The target is a VOC family protein from Streptosporangiales, and the sequence used here may be just one domain of it.

Target sequence: MAILGWAHVTLTVTDHDRSVGWYEQVLGFEPTATQHRPSWVRTLCMHRDGSAILVLQQHLPGAVERFDERRPGLDHLALGVATRTELEEWQERLAELEEWQERLAELGVDYSPIADAGRGGLALSFRDPDGIALELFHRPQNAYEGD

The site is a face of beta strands with adjoining loops, met by two helices and the connecting loop of a 63-residue minibinder.

Starting binder: GLSKAERIAALRREWKKRNAELLGRYERQAAEEGDEGSTAAIEPAHRLYQEYMRKVQAVREEQ

Predicted structure:
């Protein structure tokens, strides 16, 4: 009996429309279906490269608090990136979005520069609008090079 | 024939139609079974999206 991996992840968000827009614009998760119920609204978000599903759900009445990784539950969510070059391209995009946030009061992101994640892994860490800790992660296939 | 852009737009329209039909079927089934939180549609919807994206990529790669 085997587990095939993560089928999807559902994130609780405080403002459904804001988060749907943010994940689409920042990470390329296209909203494909929205379900409304008296006690929640959720949207199925498909990554444009076909690789992943995120589900974004707002409970009604919902949480008003910001994400805090110190509470038992989720510490962070990491999405894999195939190459260091692609990870650097993502960093450039996040830097552009941060600049827009500062200048235009528009969509943006708080992020940290690419960092060593151990055993040759590289991580680009950032936050969604609720402070949910996100990571783009790359591990070179040849870990002997130590990057 | 149609341009690549026109063909991709047509693929997207067909995908939207099929996606709405698929979700409608699962919504009706969930309502009949009283399962308001059903996640049964998620995997089928993802496969349908992947099929659509493969077709788009094939058009983009044509000479």
């Amino acid at each position: 009996m085997a587990i095939l991996g993560w089928a999807h992840v559902t994130l609780t968000v405080t403002d459904h429309d804001r988060s749907v827009g943010w994940y689409e614009q920042v990470l390329g998760f296209e909203p494909t279906a929205t379900q409304h119920r008296p006690s929640w609204v959720r949207t199925l978000c498909m990554h444009r490269d076909g690789s992943a599903i995120l589900v974004l759900q707002q409970h009604l009445p919902g949480a008003v608090e910001r994400f805090d990784e110190r509470r038992p539950g989720l510490d962070h969510l990491a999405l894999g990136v195939a190459t260091r070059t692609e990870l650097e391209e993502w960093q450039e995009r996040l830097a552009e979005l941060e600049e827009w946030q500062e200048r235009l009061a528009e969509l943006g992101v708080d992020y940290s520069p690419i960092a060593d994640a151990g055993r040759g892994g590289l991580a680009l860490s950032f936050r969604d609008p609720d402070g949910i800790a996100l990571e783009l992660f790359h591990r070179p296939q040849n870990a002997y090079e130590g990057d | 024939g149609l341009s690549k852009a026109e063909r991709i737009a047509a693929l997207r329209r067909e995908w939207k139609k099929r996606n709405a039909e698929l979700l409608g079927r699962y919504e009706r089934q969930a309502a009949e079974e009283g399962d308001e939180g059903s996640t049964a549609a998620i995997e089928p919807a993802h496969r349908l999206y992947q099929e659509y994206m493969r077709k788009v990529q094939a058009v983009r790669e044509e000479q």

On the target, L44, M46 and I53 form a nonpolar patch, with E30, T32, A33, Q35, R37, R42 and R48 also lining the site. All structures and binding effects below come from computation, and none has been measured. Each design mutates the baseline, meaning the best binder so far, and is compared with it. Mutations always refer to binder residues.

The first design is A41->M, in helix 2, where alanine makes no steady contact with the target. Per the model, A41->M probably enhances recognition, and it becomes the baseline. Methionine lightly brushes the target's Q35, R42 and L44, so the longer side chain likely begins to fill space that alanine leaves empty.

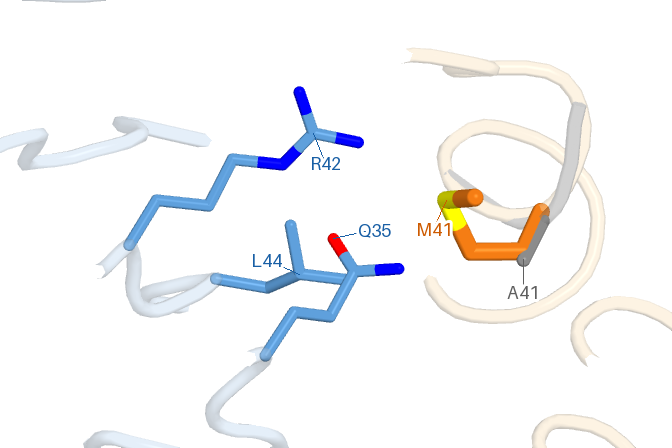
A41->M beside the target's Q35, R42 and L44, with the old side chain gray, the new one orange and target residues blue. The close-ups each come from a single predicted structure, whose polar contacts are dashed; the text counts only contacts that most of the models share.

M41->F + E43->Q changes that methionine and a helix 2 glutamate with no steady contact. The predicted binding call is a gain, and both mutations are carried forward. Phenylalanine rests against the target's Q35 and L44, while glutamine grazes its A7 and I53. Nearby, binder H46 shifts from the target's G50 and A52 to S51. Fuller nonpolar contact or the removal of a charge could be responsible.

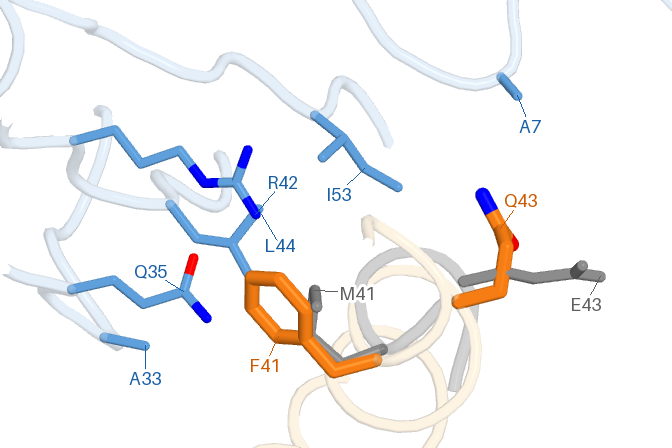
M41->F + E43->Q, with target residues including A7, Q35, L44 and I53.

F41->M + H46->N replaces the ring lying on the target's Q35 and L44, plus a helix 2 histidine that contacts its M46, S51 and I53 and hydrogen-bonds to the S51 backbone. With this pair, the binder is expected to hold the target about as firmly, and the baseline stays. Methionine keeps L44, asparagine keeps M46 and I53, and binder Y49 picks up the target's R48. Neither ring seems indispensable.

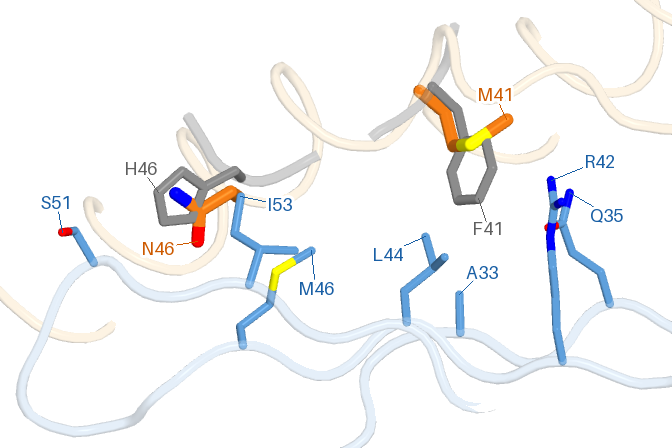
F41->M + H46->N, with target residues including Q35, L44, M46, S51 and I53.

In E36->I + S38->V + F41->A, the phenylalanine changes along with two loop residues whose backbones hydrogen-bond to the target's R37 and R42, respectively. The predicted effect on affinity is strongly detrimental. Both bonds disappear, as does the one from binder G37 to the target's R42, and alanine reaches nothing. Valine meets the target's Q35 and binder D35 finds its R37 and W40, apparently too little to offset a rearranged loop and the missing bulk at 41.

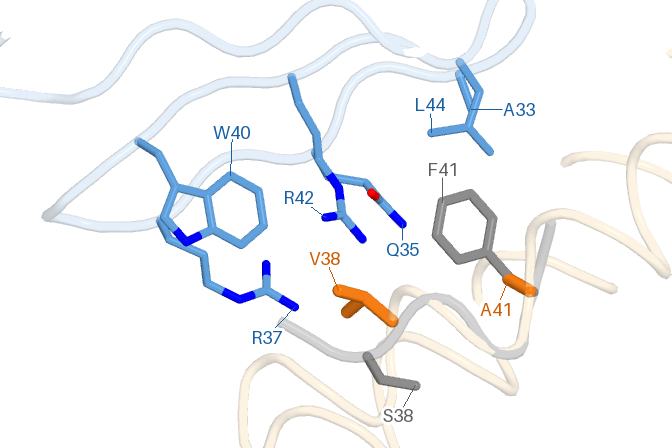
S38->V + F41->A, with target residues including Q35, R37, W40 and R42.

L23->R + I42->V + A45->M spans both helices. L23 sits on the target's A33, I42 lies against its H8, L44 and I53, and A45 skims L44 and M46. The model's verdict is a severely impaired binder. No reliable bound arrangement emerges, so there are no new contacts to read. Placing a charge at a nonpolar contact, shortening residue 42 and crowding at 45 are all possible causes.

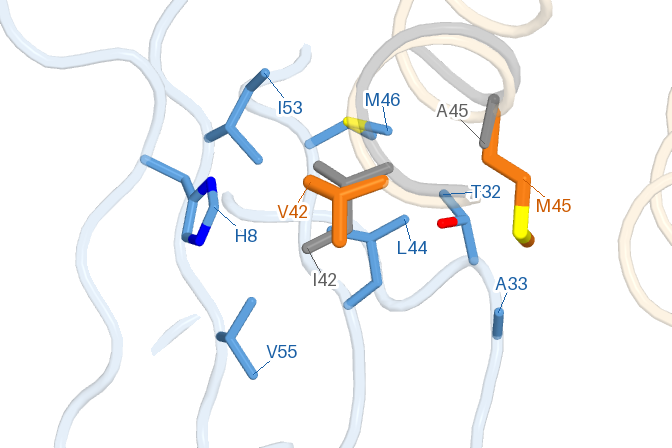
I42->V + A45->M overlaid on the baseline's pose, near the target's H8, L44, M46 and I53.

N19->I + F41->T + A45->K alters a helix 1 asparagine that hydrogen-bonds to the backbone of the target's T32, along with the two helix 2 residues beside its L44. The combination is predicted to be a large loss for binding, and the model cannot place the binder with confidence. Isoleucine's side chain cannot hydrogen-bond, threonine has less reach than phenylalanine, and lysine brings charge to the nonpolar patch. Any of these could contribute.

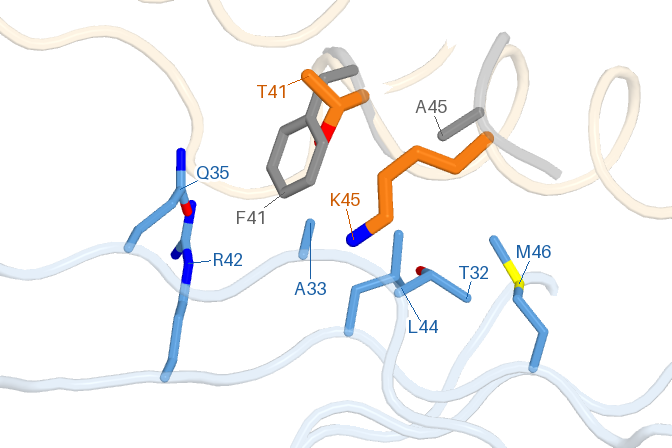
F41->T + A45->K overlaid on the baseline's pose, near the target's Q35, L44 and M46.

L23->R on its own changes the helix 1 leucine that sits on the target's A33. Per the model, it probably impairs recognition severely, leaving no dependable docking. This mutation is therefore enough to account for the earlier triple that contains it, and I42->V and A45->M remain unjudged. A long, charged side chain likely fits poorly against the methyl group of A33.

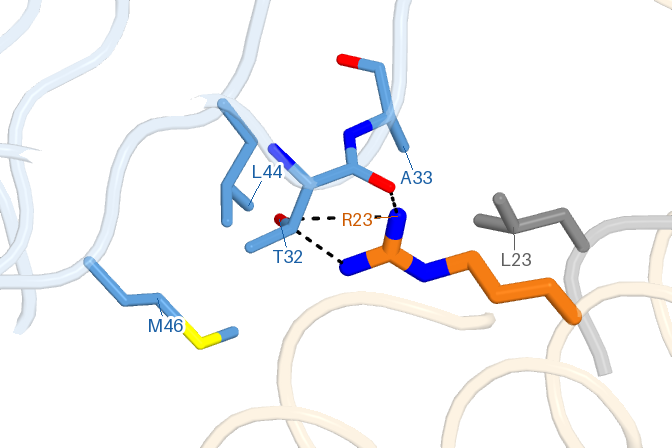
L23->R near the target's T32, A33, L44 and M46.

S38->G removes the side chain of the loop serine whose backbone bonds to the target's R42. The predicted binding call is a loss. Glycine keeps that bond and adds one to the target's Q35, while contacts shuffle elsewhere: binder L23 leaves A33, and binder I42 trades I53 for V55. The contacts give no clear explanation, though glycine may make the loop more flexible and costlier to order.

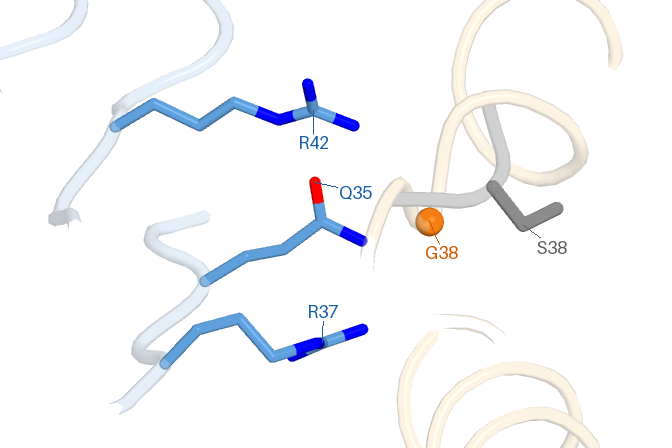
S38->G beside the target's Q35, R37 and R42.

E27->L + A45->S + Y49->E changes the small residue at 45 and two well-connected ones. E27, in helix 1, hydrogen-bonds to the target's Q35 and forms a salt bridge with its R37. Y49, in helix 2, hydrogen-bonds to the target's E30 and lies across E30, T32 and M46. With these mutations, the binder is expected to hold the target far less firmly, and its placement is uncertain. Leucine cannot form the salt bridge, and the new glutamate may repel E30.

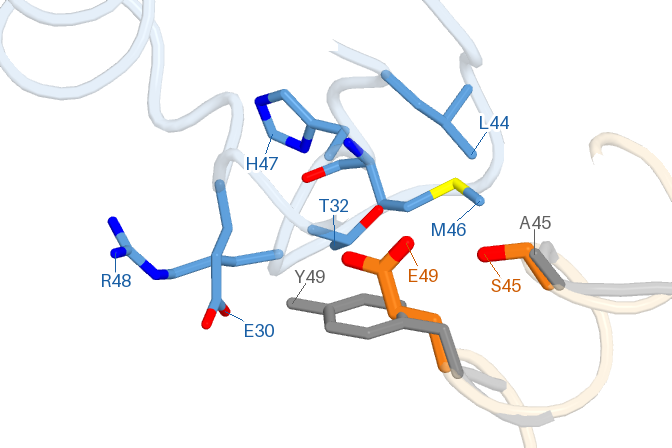
A45->S + Y49->E overlaid on the baseline's pose, near the target's E30, T32 and M46.

H46->V replaces the histidine that meets the target's M46, S51 and I53. The predicted effect on affinity is strongly detrimental. Valine retains M46 and I53 but not S51, and binder I42 loses the target's I53. Asparagine also gives up S51 without evident cost, so that is unlikely to be the whole reason. Valine's branched, nonpolar shape may suit this spot poorly or disturb the helix.

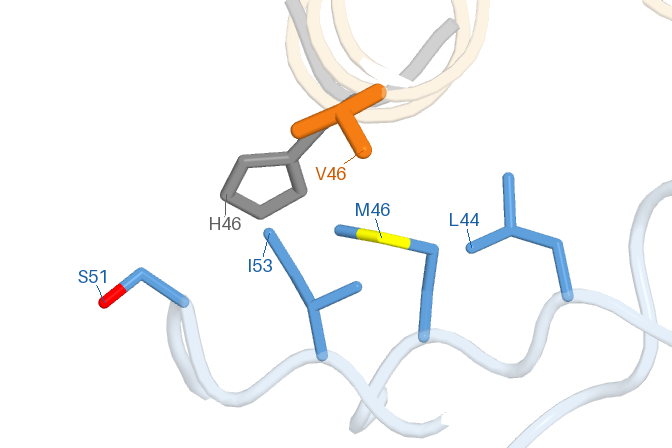
H46->V beside the target's L44, M46, S51 and I53.

R12->Q + E36->S + S38->A involves the helix 1 arginine that forms a salt bridge with the target's E30, and the loop residues bonded to its R37 and R42. The computed verdict is a much poorer binder. Residues 12 and 36 lose steady contact, and binder G37 lets go of the target's R42. Alanine's backbone bonds to the target's Q35 and R42 and the residue touches W40, but this probably cannot replace the lost polar anchors.

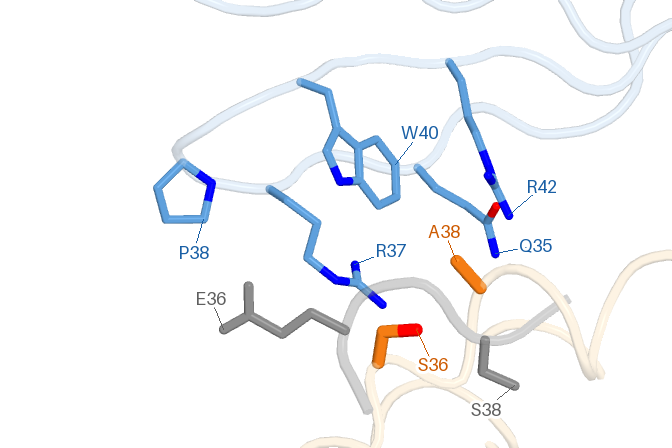
E36->S + S38->A, with target residues including Q35, R37, W40 and R42.

E27->R + Q50->E changes the glutamate paired with the target's Q35 and R37, and a helix 2 glutamine that grazes its S51. The pair is a large predicted loss for binding, with no trustworthy complex. Arginine at 27 would face the like-charged R37, a plausible cause, although a contribution from Q50->E cannot be excluded.

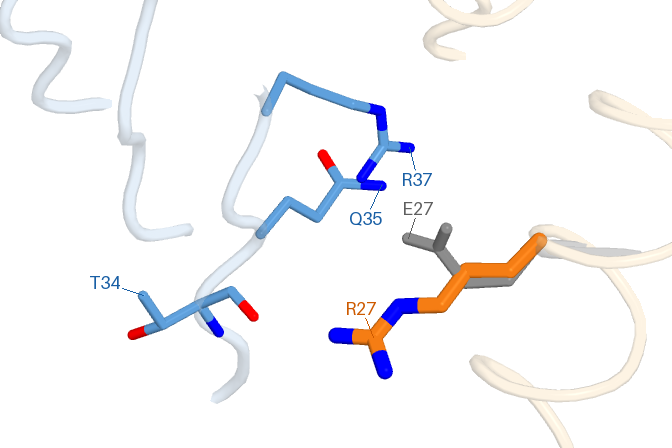
E27->R overlaid on the baseline's pose, near the target's T34, Q35 and R37.

F41->R + A45->L replaces the ring against the target's Q35 and L44 and the alanine skimming its L44 and M46. Per the model, the pair probably impairs recognition greatly, and no convincing binding mode appears. Arginine would put positive charge near the target's L44 and R42, while leucine may be too large for the space at 45.

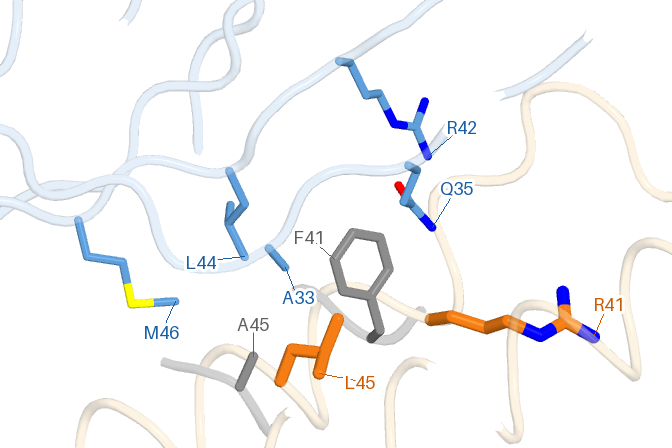
F41->R + A45->L near the target's Q35, R42, L44 and M46.

F41->M + Q50->M + M53->R changes the same ring and two residues further along helix 2, which lightly touch the target's S51 and R48, respectively. The predicted binding call is a gain, and all three enter the baseline. M41 keeps the target's L44, and M50 brushes its G50 and S51. Arginine lies along the target's R48 and hydrogen-bonds to its backbone, and binder Y49 also reaches R48. This added grip on the target's loop is a likely reason, though no mutation is isolated.

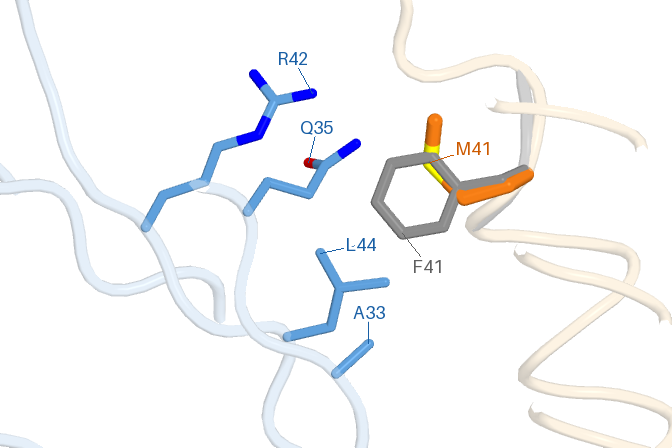
F41->M beside the target's A33, Q35, R42 and L44.

H46->F + R53->Q replaces that arginine and the histidine bonded to the backbone of the target's S51. With both mutations, the binder is expected to hold the target much less firmly. Phenylalanine contacts the target's M46, G50 and I53, and glutamine still touches its R48, but neither keeps its predecessor's hydrogen bond. Losing the bond at 53 or placing a larger nonpolar ring at 46 may be the cause.

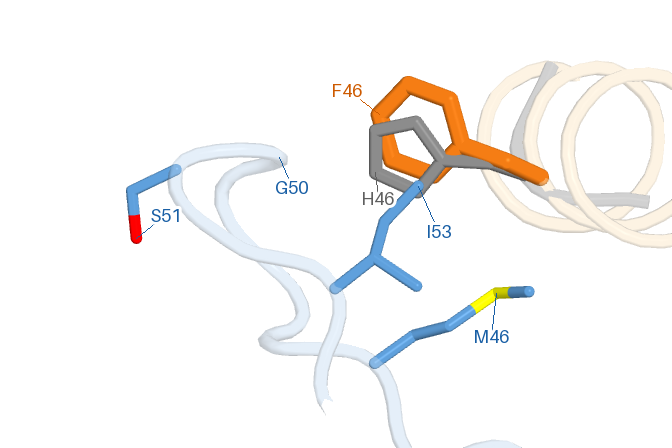
H46->F beside the target's M46, G50, S51 and I53.

L23->V + A45->V + H46->N changes the leucine on the target's A33, the alanine just reaching its M46, and the histidine on its M46, S51 and I53. The predicted effect on affinity is beneficial, and this becomes the baseline. V23 keeps A33, V45 settles against M46, and N46 keeps M46 and I53, while binder M41 adds the target's Q35. Closer filling at 45 is a plausible explanation, but the three mutations share the credit.

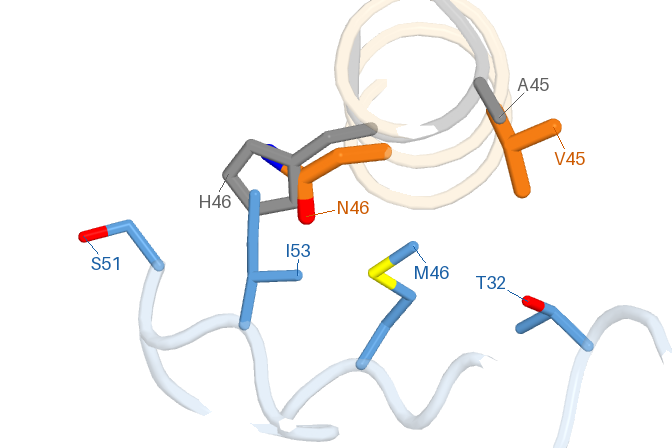
A45->V + H46->N beside the target's T32, M46, S51 and I53.

M41->L + Y49->F + R53->Y alters the methionine on the target's Q35 and L44, the tyrosine bonded to its E30, and the arginine bonded to its R48 backbone. The model's verdict is a greatly impaired binder. Leucine and phenylalanine preserve their predecessors' packing, and Y53 touches the target's R48 and D49. However, both hydrogen bonds vanish, as does one from binder Q43 to the target's A7 backbone. Packing alone seems insufficient here.

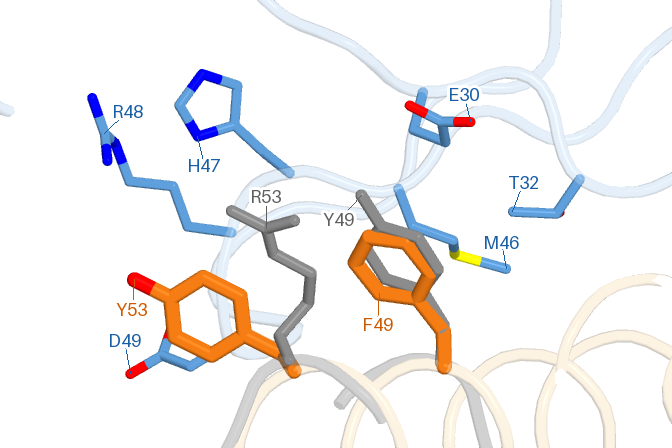
Y49->F + R53->Y, with target residues including E30, T32, M46, R48 and D49.

Y49->L replaces the tyrosine that bonds to the target's E30 and spans its E30, T32, M46 and R48. It is predicted to be a large loss for binding. Leucine reaches only M46. Binder R53 gains a bond to the target's H47 backbone, but binder Q43 and M50 lose their hold on A7 and S51. The position appears to need tyrosine's broad ring, its hydroxyl, or both.

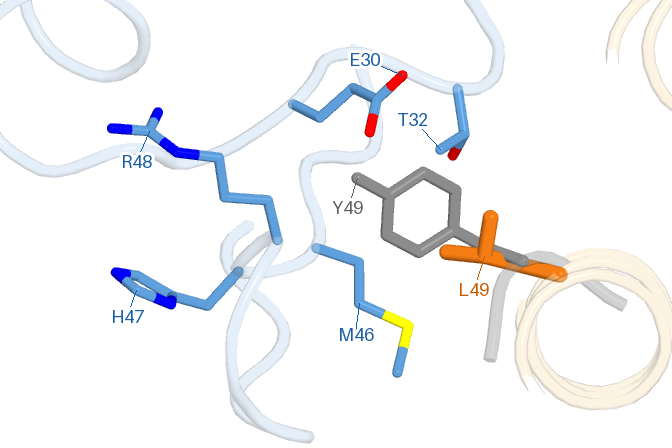
Y49->L beside the target's E30, T32, M46, H47 and R48.

The best design overall carries L23->V + A41->M + E43->Q + A45->V + H46->N + Q50->M + M53->R. It is predicted to bind far better than the starting binder, with a confidently modelled interface.

Final binder: GLSKAERIAALRREWKKRNAELVGRYERQAAEEGDEGSTAMIQPVNRLYMEYRRKVQAVREEQ

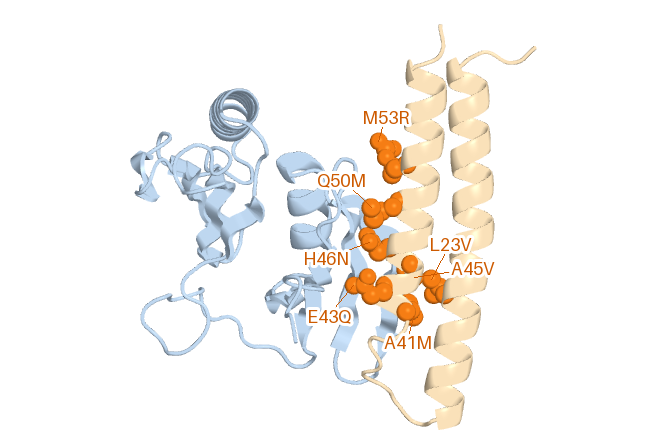
The whole final complex, with the target pale blue, the binder pale orange and side chains that differ from the start as orange spheres.

For this target, the predictions favor a snug nonpolar center surrounded by hydrogen bonds and salt bridges. The target's L44, M46 and I53 are best covered by methionine or phenylalanine at binder position 41, isoleucine at 42 and a modest side chain such as valine at 45. Position 46 accepts histidine or asparagine, and position 23 accepts leucine or valine against the target's A33.

Around that center, the favored binder has Y49 and R12 facing the target's E30, E27 facing its Q35 and R37, and N19, Q43 and R53 bonding to the backbones of its T32, A7 and R48. The binder's E36, G37 and S38 keep their backbone bonds to the target's R37 and R42. Many of these preferences rest on combined mutations and are tentative. The clearest things to avoid, each predicted to weaken binding on its own, are arginine at 23, glycine at 38, valine at 46 and leucine at 49. Less directly, the predictions discourage positive charge at 27, 41 or 45.